Side-chain replacements in a nanobody against a DUF6881 domain-containing protein

The surface this nanobody covers, on a DUF6881 domain-containing protein from Actinomycetes, has two characters. Strands and a helix form a hydrophobic patch, and beside it lie polar loops rich in acidic residues.

Target sequence: MTTRYYQRVRWLHDDPDDPVLLWAEVVDGWEVRKVDEFVDGHLVWADGEKESESTVLGTAPVPAPEEIAQKPQFLIKLVDRETFERVWQRALASGK

Starting nanobody sequence: EVQLLESGGGEVQPGGSLRLSCAASGFLFLIVGMSWYRQAPGKQREWVSTIFSRDKTDYAESVKGRFTISRDNAKNTLYLQMSSLRAEDTAVYYCAALKPGRGRGSARNPDALSYWGQGTLVTVKP

Predicted structure:
């Protein structure tokens, strides 16, 4: 049985060089697509075959949403596929 | 917090082989790449190899064809298989990890790495 879900994680920090929103499609515990969103609004993306400028997919299994939710620096929300796809298409368009 | 622990260093004859391990523990959510670096006495820390998702790998020219980076996701362990070792490969070898928002090229700049192990010594006898 394959599990697939989509998440948005807000990462609370004060470093403008780190993303503030981490968007992911997770399949069987692994990122298969991601979008990192920065405080100035620019987006970078990766899908394991290709990536925009400054990001790549994670190299470790994604923790369960409940584990991420226990960390005070992260605010997690599961999102539906349509929400993730809109962000994904925005990221692809911005990287032209 | 990420913790990295290298092991597997030792003495070897020229032409010999050795496998290094790096055990990663802690909250690994943000790690997007894992690297081997090395530092010979009196020299600056030098990038050796990096592995990213989907087993995408990059190598320094000096080690291509001789070293192979790999990982075991079930054990959260990074490996460096070294073969055809030369005296010039003598160094302390370090494991390091890259946070998100860093591209593949950033792994070659030691200032872009966020987490470091304490190193394991490899000595290739003259």
């Amino acid at each position: 049985m394959t599990t697939r879900y989509y998440q948005r994680v807000r990462w609370l920090h004060d470093d403008p060089d780190d993303p503030v929103l981490l968007w992911a499609e997770v399949v069987d515990g692994w990122e298969v697509r991601k979008v990192d969103e920065f405080v100035d609004g620019h987006l970078v993306w990766a899908d394991g075959e290709k990536e925009s400028e400054s990001t790549v997919l994670g190299t470790a299994p994604v923790p369960a949403p409940e584990e991420i939710a226990q960390k005070p620096q992260f605010l997690i929300k599961l999102v539906d596929r349509e929400t993730f796809e809109r962000v994904w298409q925005r990221a692809l368009a911005s990287g032209k | 917090e990420v913790q990295l622990l290298e092991s597997g260093g030792g003495e070897v004859q020229p032409g010999g082989s050795l496998r290094l391990s790096c055990a990663a523990s802690g909250f690994l959510f943000l790690i997007v790449g894992m690297s081997w670096y090395r530092q010979a006495p009196g020299k600056q820390r030098e990038w050796v190899s990096t592995i990213f998702s989907r087993d995408k790998t990059d190598y320094a020219e000096s080690v291509k064809g001789r070293f192979t980076i790999s990982r075991d996701n079930a054990k959260n362990t990074l490996y460096l298989q070294m073969s055809s070792l030369r005296a010039e490969d003598t160094a302390v070898y370090y494991c390091a990890a890259l946070k998100p928002g860093r591209g593949r090229g950033s792994a070659r700049n030691p200032d872009a790495l966020s987490y470091w192990g304490q190193g394991t010594l490899v000595t290739v006898k003259p």

All structures and binding effects described here are computed, not measured. Residues are numbered sequentially along each chain, without an antibody numbering scheme.

At the start, F27, F29 and L30 in the binder's first binding loop, CDR1, cover the hydrophobic patch, which includes target W11, L22, P63, I68 and F74. CDR2 lies near target G48, E51 and L57, while CDR3 reaches target D18 and S54. Each variant is made from the running best, initially the starting design, and compared with it. Replacements are always in the binder.

1. K56I, in CDR2, leaves predicted binding about the same. The lysine forms a salt bridge with target E51, whereas the uncharged isoleucine finds no lasting partner. That bridge seems to add little, as is common when charges can be satisfied by water instead. The starting design remains the running best.

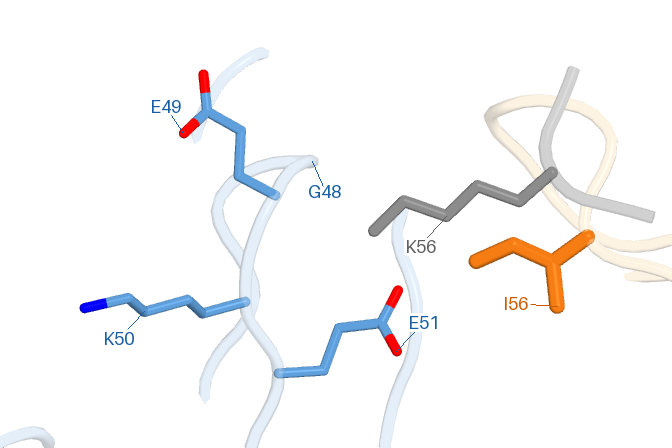
K56I near target G48, K50 and E51, with the old side chain gray, the new one orange and target residues blue. Dashes in these pictures mark polar contacts in a single prediction; the text goes by what most predictions agree on, which may be fewer bonds.

2. N109I, in CDR3, makes no appreciable difference in the model. Neither the polar asparagine nor the hydrophobic isoleucine keeps in touch with the target, so there is no direct interaction to gain or lose. The running best keeps N109.

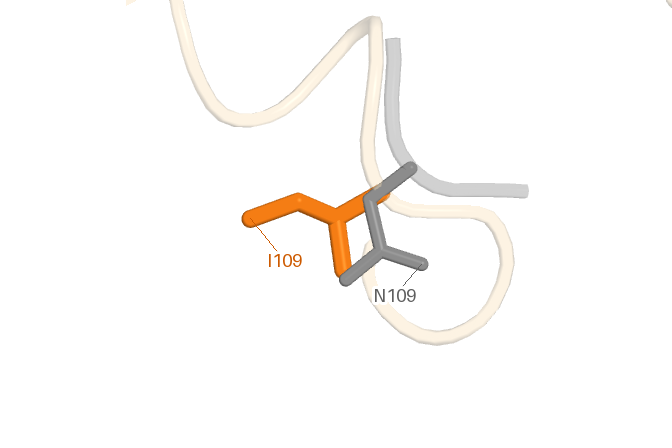
N109I, with no target residue close enough to draw.

3. With G33D in CDR1, the nanobody is expected to be a far weaker binder. The glycine only grazes target T59, and the aspartate variant cannot be placed reliably on the target. Glycine has no side chain, so this spot may lack room for a larger, charged residue. G33 stays.

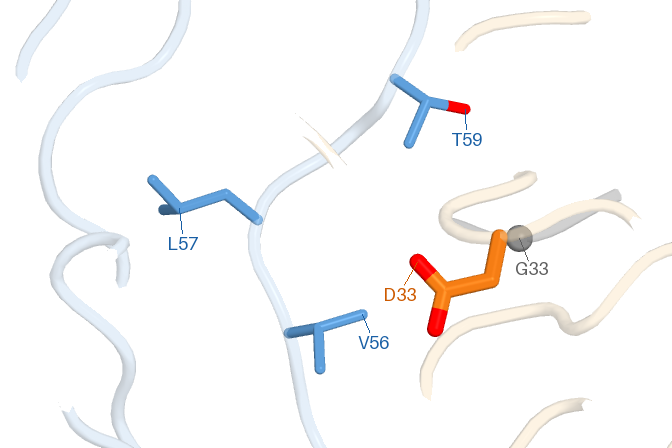
G33D beside target V56, L57 and T59.

4. P100T and G103H together, both in CDR3, make the nanobody more likely to bind, by the model. Where proline made only glancing contacts, threonine rests against target P19 and hydrogen-bonds to target K34 and D36, charged strand residues that suit a hydroxyl group. Binder L30 also gains contact with target L22. However, H103 loses the glycine's backbone hydrogen bond to target S54, and binder R102 lets go of target D18 and S54. The threonine's bonds are a plausible benefit, but neither replacement is tested alone. Both enter the running best.

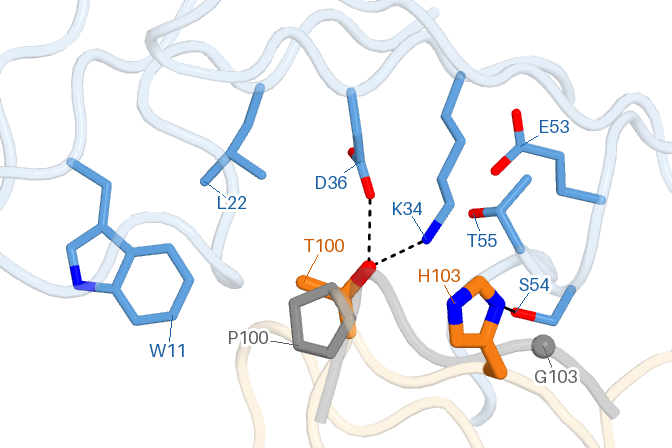
P100T and G103H with target residues including K34, D36 and S54.

5. Combining I31H in CDR1 with R104F in CDR3 gives a much weaker predicted binder. In the running best, the I31 backbone hydrogen-bonds to target T59, and R104 lies against target S54. The variant has no dependable modelled arrangement, so contacts cannot show which new ring is responsible. Neither is kept.

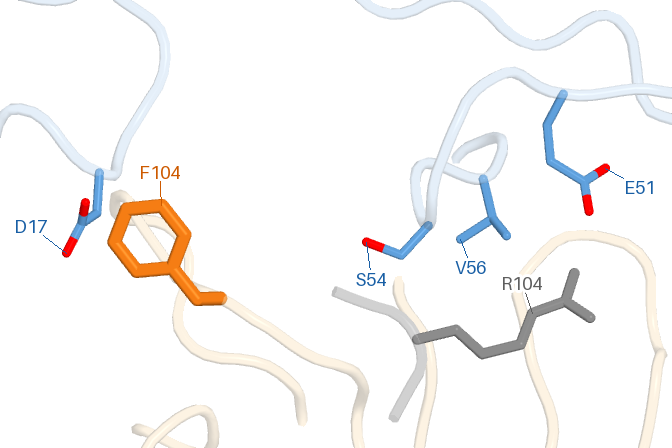
R104F, with the variant laid onto the earlier design's pose, near target E51, S54 and V56.

6. N109I, now made alongside T100 and H103, is expected to give a stronger binder. Residue 109 still has no stable contact with the target. Elsewhere in CDR3, though, the G101 backbone gains hydrogen bonds to target D36 and T55, and R102 gains one to the backbone of target D17, while binder L30 leaves target L22. The effect is probably indirect, through loop shape, and the contrast with variant 2 suggests that it depends on the rest of the loop. I109 is carried forward.

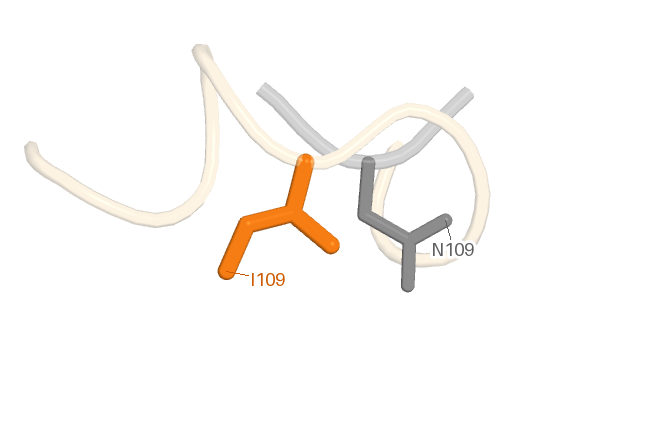
N109I, with no target residue near enough to be shown.

7. The model makes binding far less likely with K99W in CDR3. The lysine forms a salt bridge with target D18. The tryptophan instead sits against target V62, P63, I68 and F74, with the nanobody docked differently. Its large ring may be drawn to the hydrophobic patch that CDR1 otherwise covers, so new packing comes at the expense of the existing arrangement. K99 is retained.

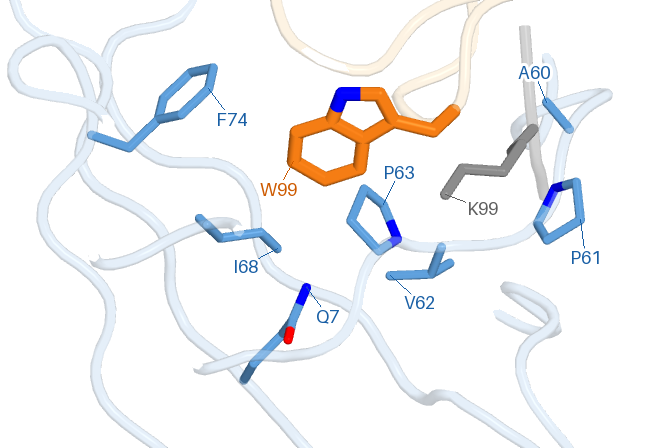
K99W, with the old binder laid onto the new pose, near target V62, P63, I68 and F74.

8. R102S, in CDR3, is expected to weaken binding. In the running best, the arginine pairs with target D18, hydrogen-bonds to the backbone of target D17, and joins its own backbone to those of target S54 and T55. Serine merely brushes those last two residues. It is uncharged and probably too short to span the two target loops, and the arginine stays.

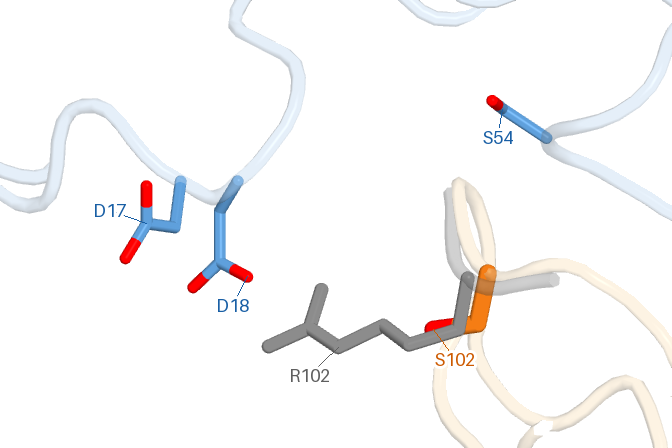
R102S near target D17, D18 and S54.

9. L28M, in CDR1, leaves the nanobody less likely to bind, by the model. Methionine settles against target A60, which leucine hardly reaches, and other contacts appear, including binder K99 against target W11. But the binder's backbone loses hydrogen bonds from I31 to target T59 and from G101 to target D36 and T55. The added contacts apparently do not repay that loss, so L28 remains.

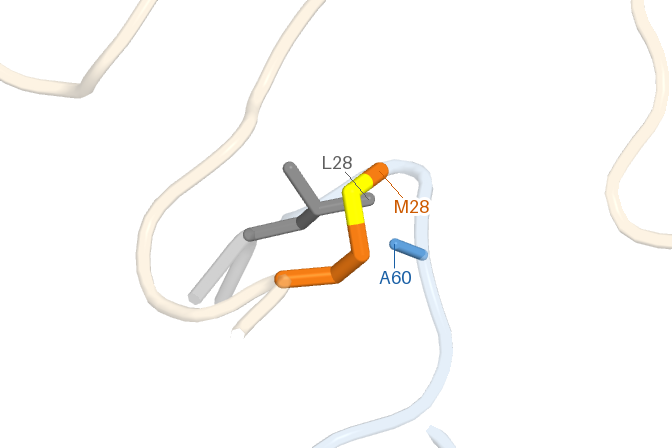
L28M beside target A60.

10. A far weaker binder is expected from K99A with R102Y, both in CDR3. Each original residue forms a salt bridge with target D18, and neither replacement carries a charge. The model finds no convincing way to dock the variant. Leaving that acidic loop without a positive partner is a likely cause, consistent with variants 7 and 8, though the two effects cannot be separated here. The pair is dropped.

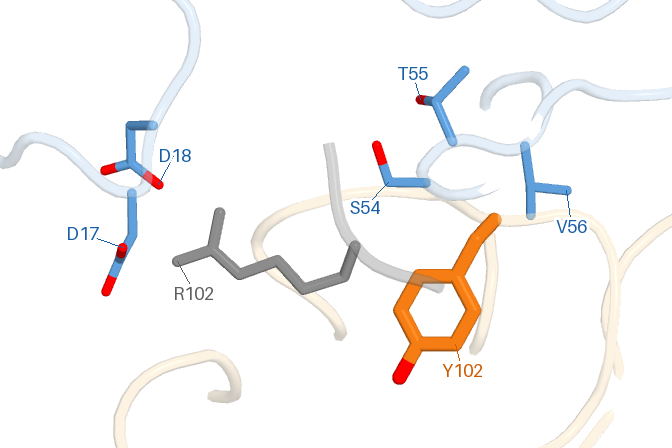
R102Y, with the variant laid onto the earlier design's pose, near target D17, D18, S54 and T55.

11. K56D reverses a charge in CDR2 and is expected to make a stronger binder. The lysine at this stage hydrogen-bonds to the backbone of target G48, whereas aspartate forms a salt bridge with target K50. Binder R104 now also lies along target K50 and pairs with target E53, and binder R102 adds a backbone hydrogen bond to target T55. Framework residue N73 loses contact with target W30. Since simply removing the lysine changed little in variant 1, the gain probably comes from the new network of opposite charges. This variant becomes the running best.

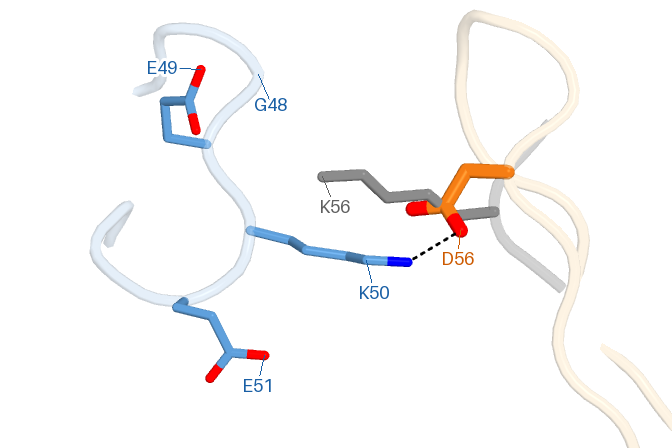
K56D beside target G48, E49, K50 and E51.

12. With F52S in CDR2, binding is far less likely in the model. The phenylalanine ring rests on target V56, and the serine variant has no reliable placement. A small polar side chain presumably cannot cover that hydrophobic loop residue, and the ring may also support the binder's own loops. F52 is kept.

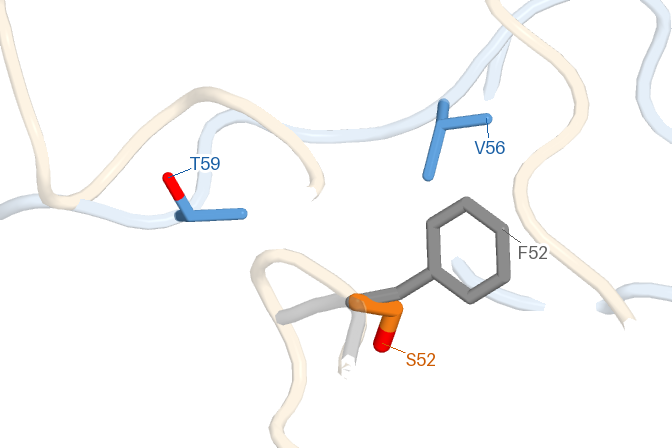
F52S, with the variant laid onto the earlier design's pose, near target V56 and T59.

13. I31Q in CDR1 plus R104W in CDR3 is predicted to bind much more weakly. The running best uses the I31 backbone to hold target T59, and R104 to engage target K50 and E53. Tryptophan cannot supply a salt bridge, and glutamine may unsettle CDR1, but without a trustworthy structure neither can be singled out. Both are discarded.

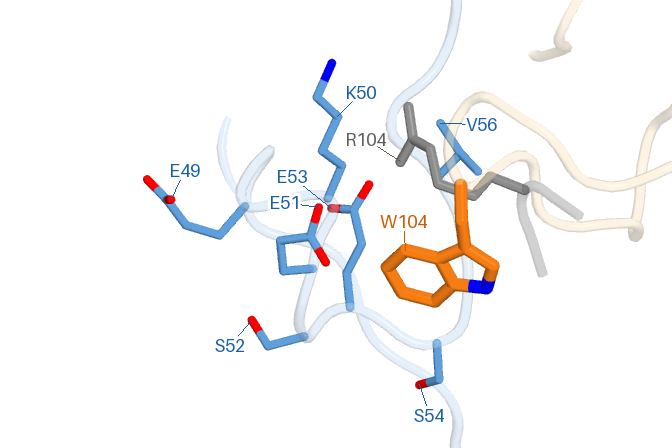
R104W, with the variant laid onto the earlier design's pose, near target K50, E53 and S54.

14. H103G and I109N restore two starting residues in CDR3, and the result is expected to be a weaker binder. The histidine by now leans on target S54, whereas glycine only skims target E53 through V56. Residue 109 has no lasting contact in either form, and binder R102 loses a backbone hydrogen bond to target T55. A less well-ordered loop could explain this, with either replacement contributing. H103 and I109 stay.

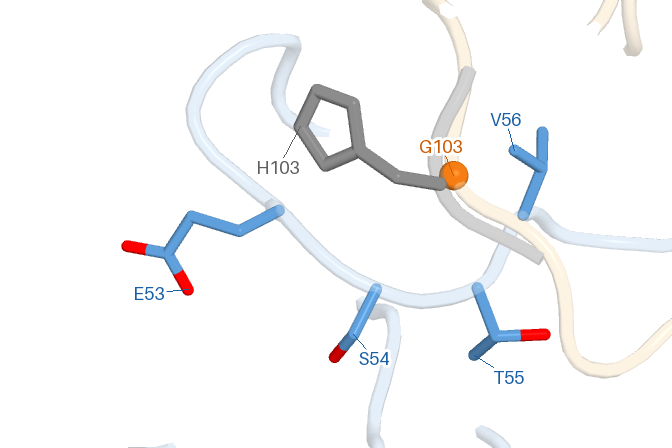
H103G beside target E53, S54, T55 and V56.

15. I31T alone, in CDR1, makes the nanobody far less likely to bind, by the model. The backbone hydrogen bonds to target T59 disappear, leaving only a faint touch on target G58. Binder F29 also loses target V9, and binder H103 loses target S54. A side chain can matter even when the backbone makes the contacts: isoleucine's hydrophobic bulk probably holds CDR1 in position. The running best is unchanged.

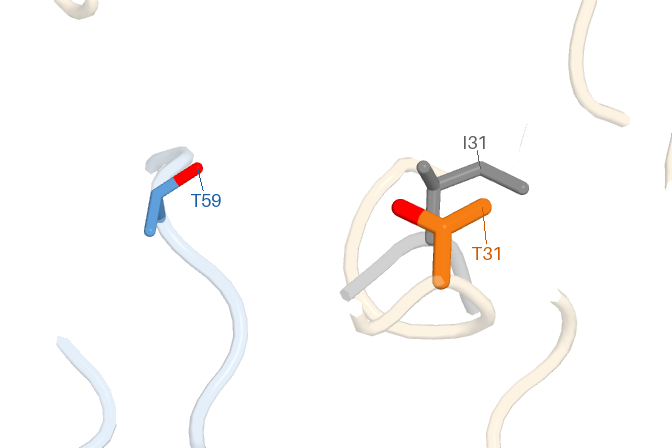
I31T next to target T59.

16. Pairing F29Y in CDR1 with H103G in CDR3 lowers the modelled likelihood of binding. Tyrosine keeps the ring's contacts with target L22, P63, I68 and F74 but loses target V9, perhaps because its hydroxyl suits that hydrophobic site poorly. Glycine again gives up the packing against target S54, and target T55 loses a hydrogen bond from binder R102 while gaining one from binder T100. Either replacement could be responsible, and neither is adopted.

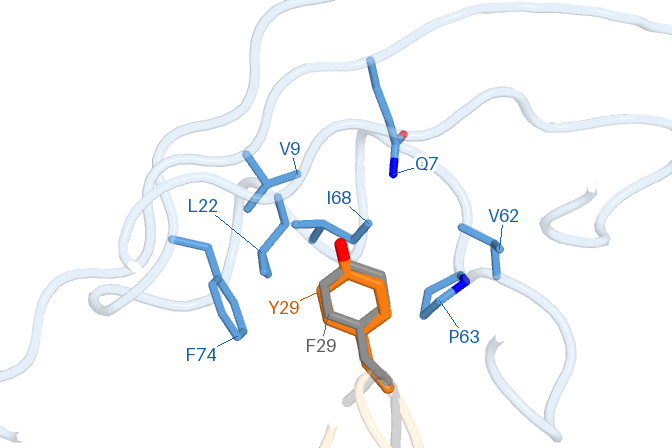
F29Y among target V9, L22, P63, I68 and F74.

17. I31L with G33D, both in CDR1, is expected to yield a far weaker binder. Both original residues sit by target T59, I31 bonding through its backbone and G33 just touching, and the variant cannot be docked with confidence. G33D alone was very damaging in variant 3, so this result says little about leucine at position 31. The pair is set aside.

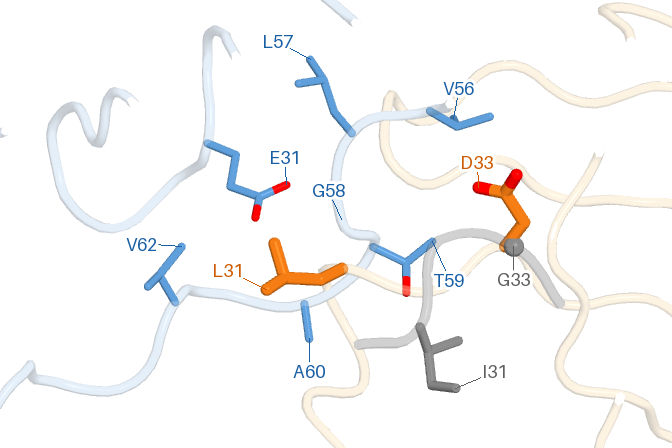
I31L and G33D, with the variant laid onto the earlier design's pose, near target V56, G58 and T59.

18. R104Q, in CDR3, is much less likely to bind, according to the model. Arginine lies along target K50 and forms a salt bridge with target E53, while the shorter, neutral glutamine rests on target S54. The nanobody shifts, and the losses include binder D56's bridge to target K50 and binder V32's contact with target L57. The arginine thus appears to brace a wider network, and it is retained.

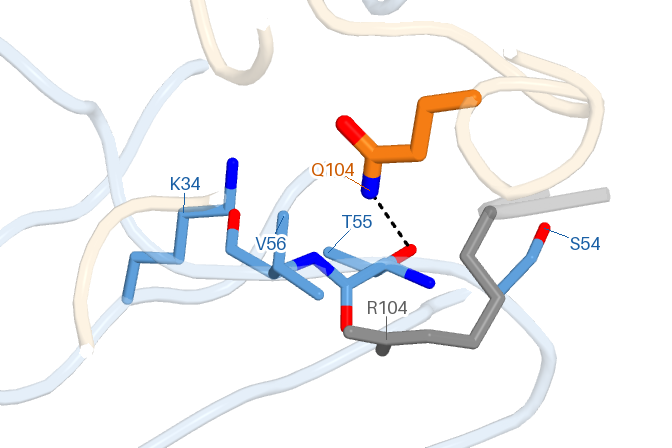
R104Q, with the old binder laid onto the new pose, near target K34, S54, T55 and V56.

19. G101Q, in CDR3, is expected to make a much weaker binder. Glutamine preserves the backbone hydrogen bonds to target D36 and T55, adds hydrogen bonds to target D17 and D18, and lies against target P19 and F38. Yet binder R102 loses its own hold on target D17 and D18. The new side chain seems to displace its neighbor, trading a salt bridge for neutral contacts. G101 stays.

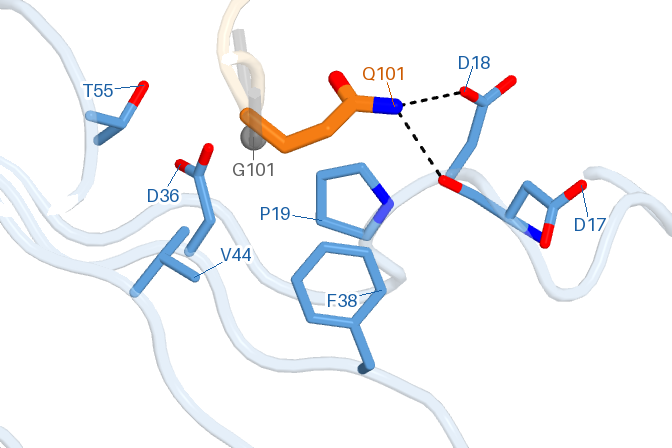
G101Q with target D17, D18, P19, D36, F38 and T55.

The best design overall is variant 11, which carries K56D, P100T, G103H and N109I. It is expected to be a far stronger binder than the starting nanobody, and its interface is predicted with confidence.

Final sequence: EVQLLESGGGEVQPGGSLRLSCAASGFLFLIVGMSWYRQAPGKQREWVSTIFSRDDTDYAESVKGRFTISRDNAKNTLYLQMSSLRAEDTAVYYCAALKTGRHRGSARIPDALSYWGQGTLVTVKP

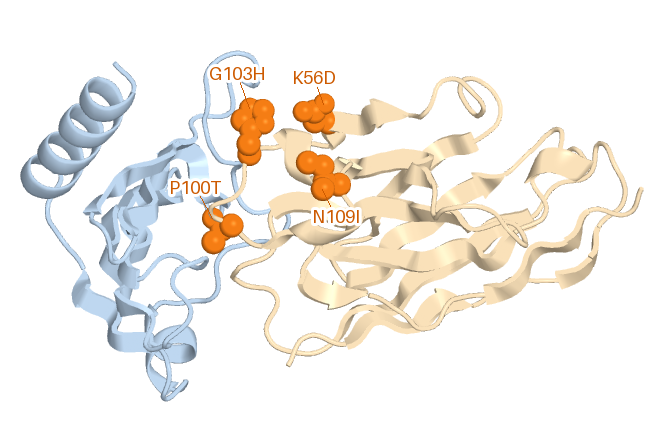
The whole final complex, with the target pale blue, the binder pale orange and side chains that differ from the start as orange spheres.

Against this target, the predictions favor hydrophobic side chains at binder F27, F29 and L30 over the patch around target F74, and the ring of binder F52 on target V56. Near target T59, they favor isoleucine at binder position 31, with its backbone hydrogen bonds intact, and glycine at 33.

On the polar side, they favor charges matched to individual partners: binder K99 and R102 for target D18, binder R104 for target E53, and an acidic binder D56 for target K50. Binder T100 offers a hydroxyl to target K34 and D36, and binder G101 bonds through its backbone while leaving room for R102. The binder's H103 and I109 are favored in this setting, possibly for the shape they give CDR3.

The predictions argue against removing CDR3's positive charges at 99, 102 or 104, putting a small polar residue at 31 or 52, or crowding the glycine positions 33 and 101. They also disfavor extra contacts that cost the binder an established salt bridge or its backbone hold on target T59.